The surface this nanobody covers is mostly one face of a helix, with neighbouring loops, on a Variovorax protein annotated as a transporter. It offers a mix of aromatic, polar and charged side chains.

Target: MNPDIQLRHDVFAQLNWDPAVNACDVDVCVENGVVTLRGEVADEAQRQAAERAARRTEGLTTLQNRLIVRDSAGLHTLTQRTA

Starting nanobody: QVQLQESGGGLVQAGGSLRLSCAASGNTSSIYGDGWYRQAPGKERELVASIMSSGSTNYADSVKGRFTISRDNAKNTVYLQMNSLKPEDTAVYYCAALELSESYDDDGILTAKIYWGQGTQVTVSS

The two are predicted to dock like this:
């Protein structure tokens, strides 16, 4: 089995086990042992929770957290301008 | 489809022990891991312990050193040994199984589904 595929599955499982993490818009990519989290989360607390969950994965050595925060205040910025 | 049945809950004095069991039936071939969650009244459900198919385990900080998760693959059963129980461990405990699947549409799109048991009450009296 390709170890990158196995690591991707392992990380994804950790994200979905953790009730503090909403992983529905999170993608996990693994290339040459380097794990990258990308996609969107609701806030910085979610971004940090996703990283902590991913780091619980046995065998993870390198993690790049490239999650973008959907600003909860920024939702008002995306759909309506603030004064 | 996976069905989960918990057993082993009950009333116990503080400092005591209980062992929870979770028997799985149905098609378990896609199950990647198993876990125990708990939910006390007025609180959110929390992950207590998990065990992956690899044997890798994780625990909530509040239970480390007191709880042990294990799996008997021949019986399709997951156990939670709970020692040194405290009143704050009082909750409904839920067995969970994580199914992973990969989408055919976009090579490597992963999805997860969690199957839940009906829950078993654990009450720790002071």
């Amino acid at each position: 089995m390709n170890p990158d595929i196995q690591l991707r599955h392992d990380v994804f499982a950790q994200l979905n086990w953790d009730p503090a993490v909403n992983a529905c818009d999170v993608d996990v990519c693994v290339e040459n042992g380097v794990v990258t989290l990308r996609g969107e989360v609701a806030d910085e607390a979610q971004r940090q929770a996703a990283e902590r969950a991913a780091r619980r994965t046995e065998g993870l050595t390198t993690l790049q957290n490239r999650l973008i925060v959907r600003d909860s205040a920024g939702l008002h910025t995306l759909t309506q301008r603030t004064a | 489809q996976v069905q989960l049945q918990e057993s082993g809950g009950g009333l116990v004095q503080a400092g005591g022990s209980l062992r929870l069991s979770c028997a799985a039936s149905g098609n378990t071939s896609s199950i990647y891991g198993d876990g125990w969650y708990r939910q006390a009244p007025g609180k959110e459900r929390e992950l207590v312990a998990s065990i992956m198919s690899s044997g890798s385990t994780n625990y909530a900080d509040s239970v480390k050193g007191r709880f042990t998760i294990s799996r008997d693959n021949a019986k399709n059963t997951v156990y939670l040994q709970m020692n040194s129980l405290k009143p704050e461990d009082t909750a409904v405990y839920y067995c969970a199984a994580l199914e992973l699947s990969e989408s055919y549409d976009d090579d490597g799109i992963l999805t997860a589904k969690i199957y839940w048991g009906q829950g078993t009450q654990v009450t720790v009296s002071s």

Structures and binding outcomes here all come from computation, and nothing has been measured. Residues are numbered sequentially along each chain, without an antibody scheme. Each candidate makes one or more swaps in the working design, the best binder so far, and is compared with it.

We begin with G35F in CDR1 and T111Y in CDR3, where Gly35 grazes the target's Trp17 and Thr111 grazes its Phe12. This variant is one to drop, predicted to bind far worse. It has no reliable bound pose. Either new ring could crowd the interface.

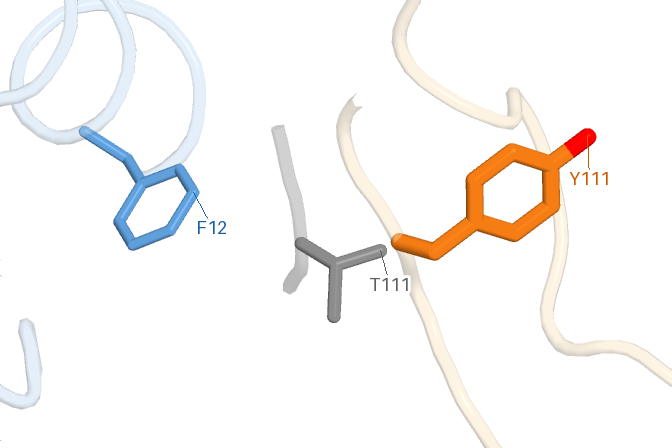
T111Y near target Phe12, overlaid on the earlier pose, with the old side chain gray, the new one orange and target residues blue. Here and below, any dashes link polar atoms that lie close in one sampled model; the discussion ignores those that don't recur across predictions.

G35R changes the same glycine alone. Placed in the working design, it shifts predicted binding sharply for the worse, again with no dependable pose. Both bulky replacements suggest there is little room beside the target's Trp17.

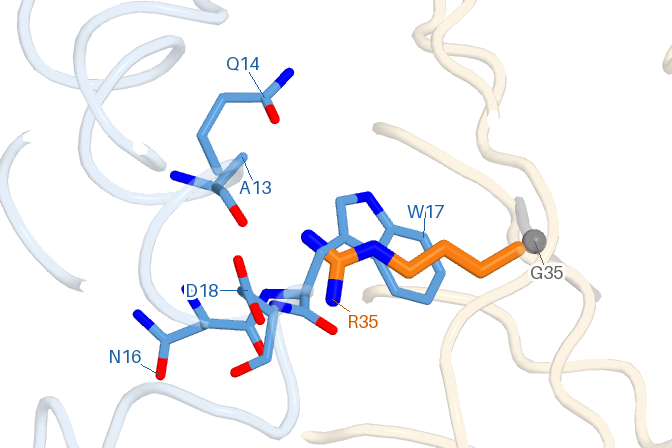
G35R overlaid on the earlier pose, with target Ala13, Gln14 and Asn16 to Asp18.

In CDR2, Met52 rests against the target's Trp17. Following M52F, the complex shows essentially unchanged predicted binding. The ring meets Trp17 and Gln14, and the binder's Ser50 now reaches Trp17, but one hydrophobic side chain seems to serve as well as the other.

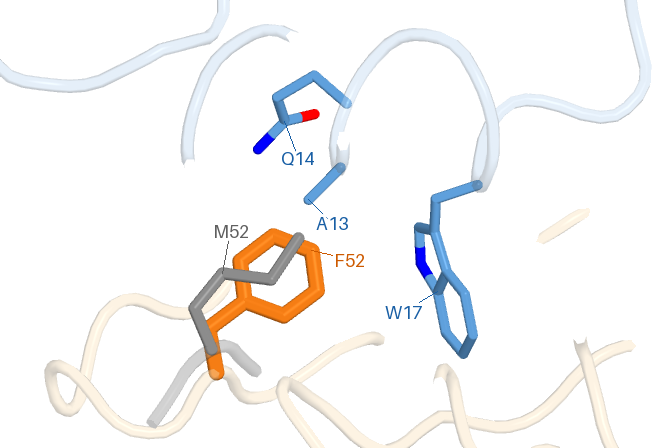
M52F with target Ala13, Gln14 and Trp17.

The next candidate pairs M52F with G108E in CDR3, where the glycine's backbone hydrogen-bonds to the target's Arg8. In this model, the pair leaves the binder no better or worse. Phe52 also touches Ala13, and Glu108 keeps the backbone bond while adding a salt bridge to Arg8. Exposed charge pairs often gain little, because water already satisfies both partners.

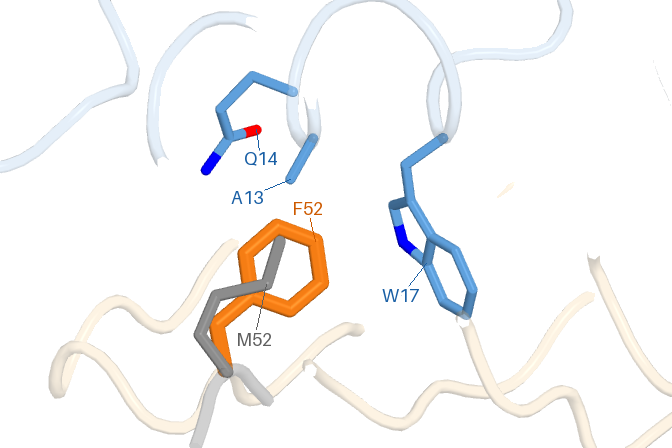
M52F with target Ala13, Gln14 and Trp17.

N58H replaces a CDR2 asparagine that only brushes the target's Gln14 and Arg56. The variant brings no predicted gain or loss. Histidine leans against Arg56, apparently to little effect.

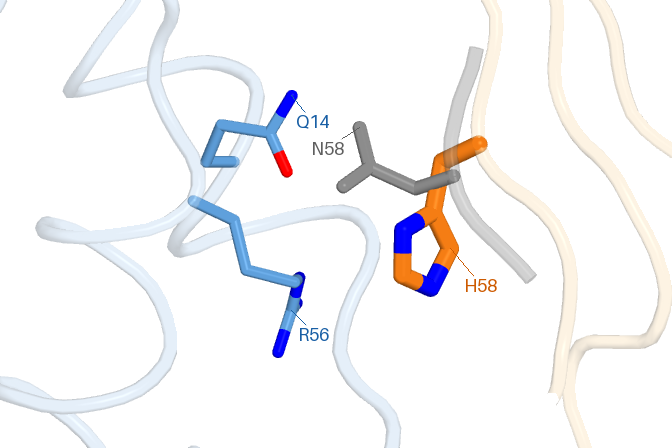
N58H with target Gln14 and Arg56.

Gly33 in CDR1 makes only slight contact with the target's Trp17. G33S shifts predicted binding strongly in the binder's favor, and this candidate becomes the working design. Serine both nestles against Trp17 and hydrogen-bonds to it. Around it, the binder's Ser50 meets Trp17, Met52 trades Trp17 for Gln14, and Asn58 gains a hydrogen bond to Gln14. A small hydroxyl side chain seems to complete the tryptophan's pocket and help its neighbours settle.

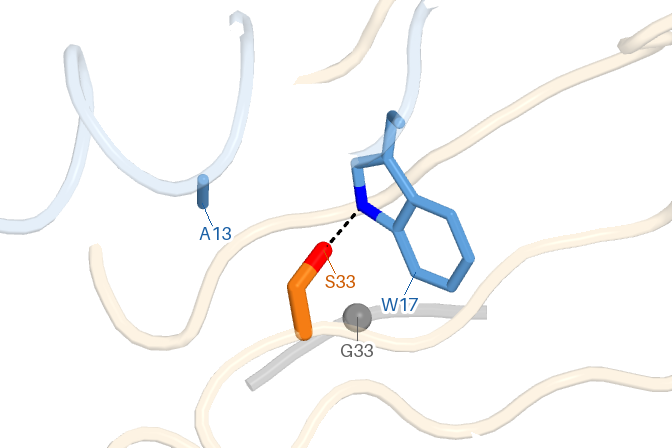
G33S with target Ala13 and Trp17.

S50G removes the CDR2 side chain that now touches the target's Trp17. Following this swap, the complex shows severely impaired predicted binding, and its pose is uncertain. Glycine may leave a gap in the pocket or loosen the backbone.

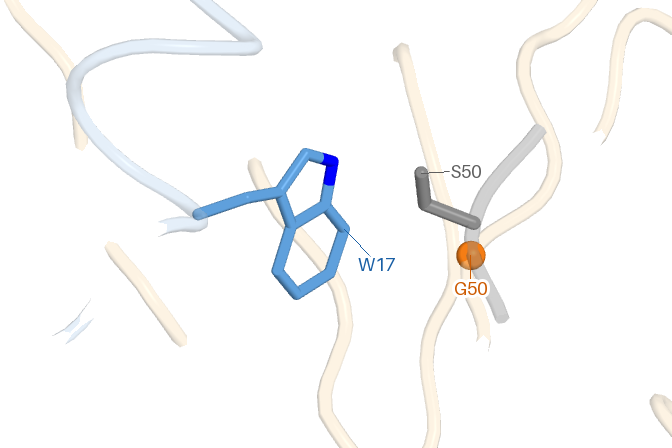
S50G with target Trp17.

Leu98 in CDR3 lies across the target's Ala13, Asn16 and Trp17. In this model, L98N appears to leave the binder much worse at binding, without a trustworthy pose. Asparagine is similar in size but polar, so the likely cost is lost hydrophobic cover.

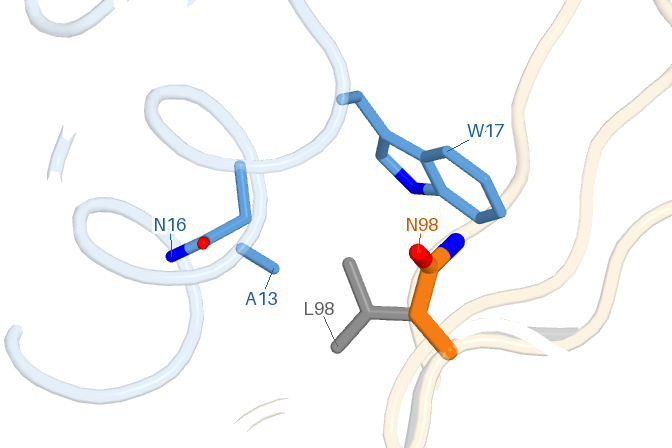
L98N overlaid on the earlier pose, with target Ala13, Asn16 and Trp17.

M52S and N58Q come together. Met52 covers the target's Asp10, Ala13 and Gln14, while Asn58 hydrogen-bonds to Gln14 and the backbone of Arg56. The variant is set aside, with far weaker binding predicted. Ser52 makes no lasting contact, Gln58 keeps only the Gln14 bond, and the binder's Ser56 slips from the target's Glu58. Serine may be too short or glutamine too long.

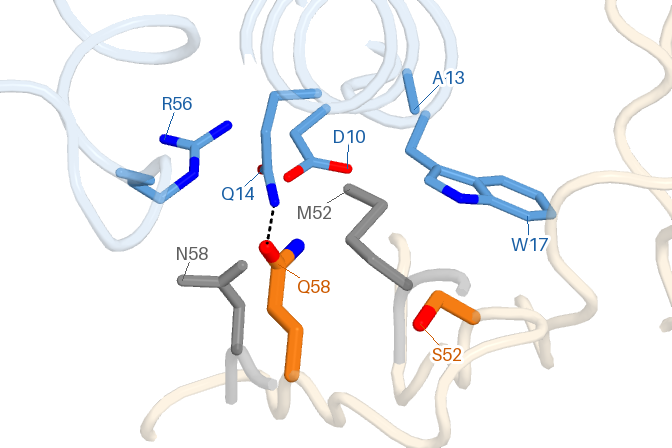
M52S and N58Q with target Asp10, Ala13, Gln14, Trp17 and Arg56.

L110E and A112Y both alter CDR3, where Leu110 sits against the target's Arg8, His9 and Phe12, and Ala112 against Asn16. In the working design, they push predicted binding far downward, and no convincing complex emerges. A charge beside Phe12 or a large ring in alanine's space could each be responsible.

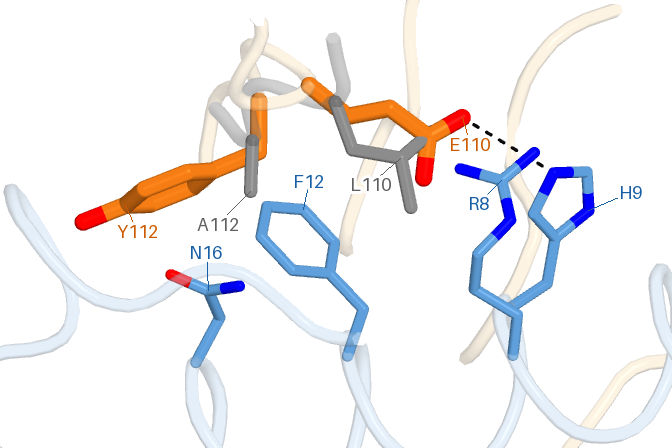
L110E and A112Y with target Arg8, His9, Phe12 and Asn16.

S33N changes the serine bonded to the target's Trp17, and I109G trims a CDR3 isoleucine that skims Arg8. Following these swaps, predicted binding is greatly impaired. Asn33 touches Trp17 without the hydrogen bond, and Gly109 stays marginal. The binder's Tyr32 loses His9, and Met52 loses Ala13 and Gln14. The missing bond is a plausible cause, though this pair cannot establish it.

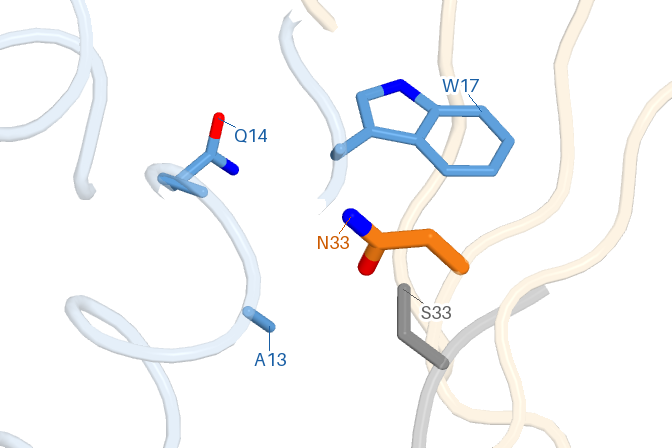
S33N with target Ala13, Gln14 and Trp17.

M52Y and N58E revisit the methionine over the target's helix and the asparagine bonded to Gln14 and Arg56. In this model, they leave the binder far worse at binding, with no pose to rely on. Phenylalanine was tolerated at 52, though before G33S, so bulk alone is an uncertain explanation. The tyrosine hydroxyl or the new charge might also interfere.

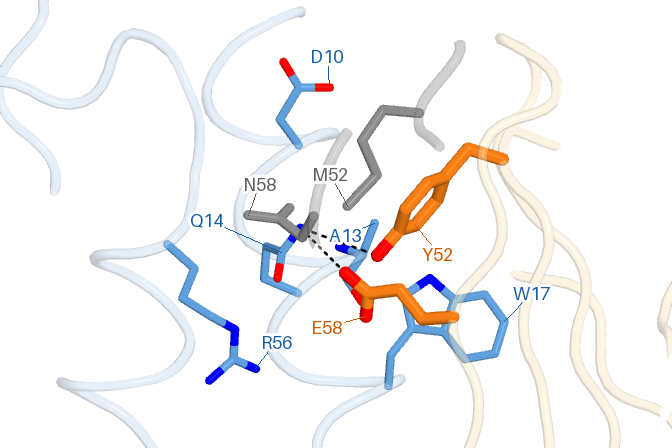
M52Y and N58E with target Asp10, Ala13, Gln14, Trp17 and Arg56.

Now S33N is tried alone, at the serine that touches and bonds to the target's Trp17. This variant is discarded, as it is expected to bind far worse. Asparagine again keeps the contact without the bond, while the binder's Met52, Ser56 and Asn58 lose Ala13, Glu58 and Gln14 respectively. This swap is therefore enough for a large predicted loss, probably because the bigger amide fits poorly and disturbs CDR2.

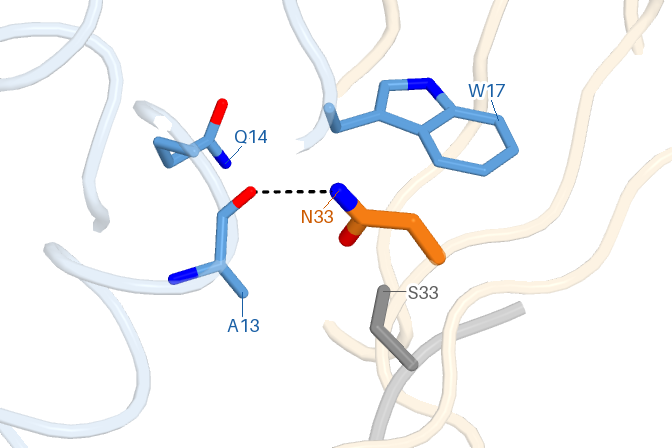
S33N with target Ala13, Gln14 and Trp17.

G108S adds a small side chain where the binder's backbone bonds to the target's Arg8. It leaves predicted binding about where it was. The bond survives, as it did with glutamate, suggesting that the backbone does the work here.

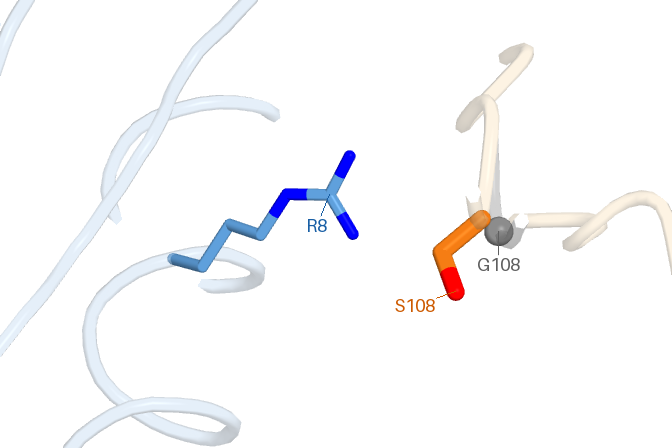
G108S with target Arg8.

N58E returns with T111I. Asn58 bonds to the target's Gln14 and Arg56, whereas Thr111 has only a glancing contact with Phe12. Following the pair, the complex shows much poorer predicted binding. The binder's Glu58 loses both hydrogen bonds, and Ile111 remains peripheral. Suspicion falls on glutamate, which cannot donate a hydrogen bond as an amide can, but its effect is not isolated.

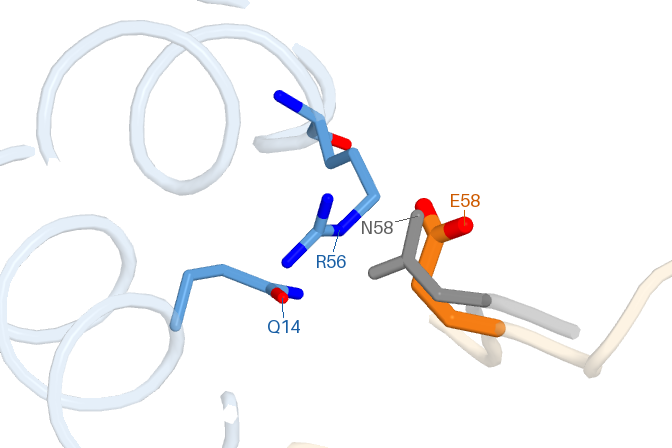
N58E with target Gln14 and Arg56.

Glu102 in CDR3 forms a salt bridge with the target's Arg8. In this model, E102I appears to leave the binder neither better nor worse. Isoleucine finds no stable partner, and the binder's Tyr32 loses Ala13. Once more, pairing a charge with Arg8 seems to count for little.

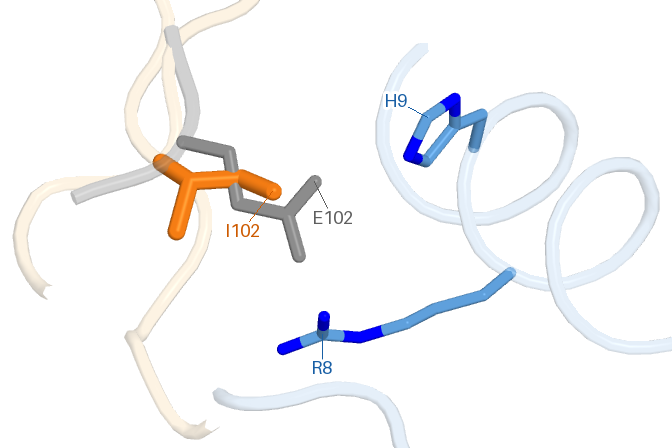
E102I with target Arg8 and His9.

I109R and I114M change two CDR3 isoleucines, the first skimming the target's Arg8 and the second resting on Trp17. The variant is a keeper, predicted to bind better, and becomes the working design. Arg109 reaches the target's Asp27, and Met114 maintains the Trp17 contact. Attraction to the acidic aspartate may help, although no salt bridge is seen, or flexible methionine may fit more comfortably. Neither swap can take sole credit.

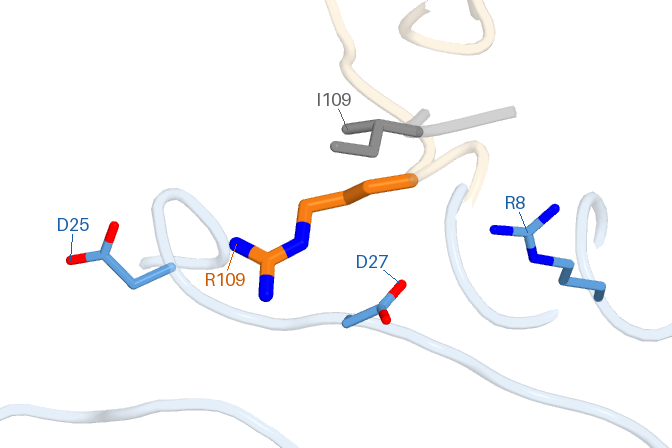
I109R with target Arg8, Asp25 and Asp27.

The best design overall carries G33S, I109R and I114M. Its modelled interface is confident, and it is predicted to bind far better than the starting nanobody.

Final nanobody: QVQLQESGGGLVQAGGSLRLSCAASGNTSSIYSDGWYRQAPGKERELVASIMSSGSTNYADSVKGRFTISRDNAKNTVYLQMNSLKPEDTAVYYCAALELSESYDDDGRLTAKMYWGQGTQVTVSS

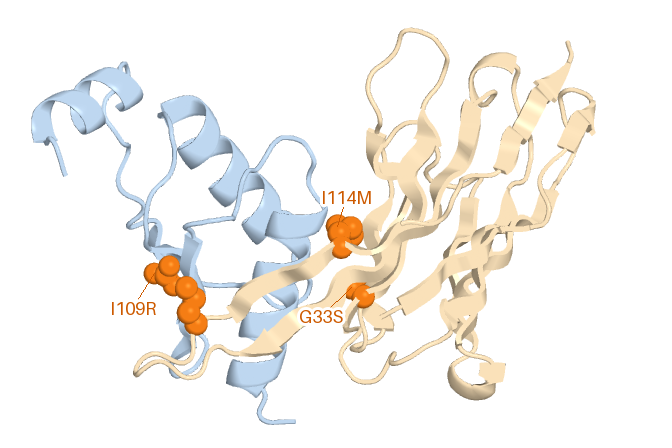
The final complex, with the target pale blue, the binder pale orange and the changed side chains as orange spheres.

For this target, the predictions favor a close-fitting pocket around Trp17. On the binder, that means serine at 33 for a hydrogen bond, glycine at 35, serine at 50 and hydrophobic leucine at 98, with Tyr37, Leu47, Ala96 and Met114 completing the lining. Along the helix, they support keeping a hydrophobic residue at 52, an amide at 58 that bonds to the target's Gln14, and leucine at 110 over Phe12 with small Ala112 nearby, though much of that evidence comes from paired swaps. Arginine at 109, reaching the target's Asp27, is favored together with methionine at 114.

Positions 102 and 108 tolerate the changes tried, and salt bridges to the target's Arg8 offer no clear predicted benefit. Above all, the predictions argue against crowding the Trp17 pocket, hollowing it out, or making its leucine polar.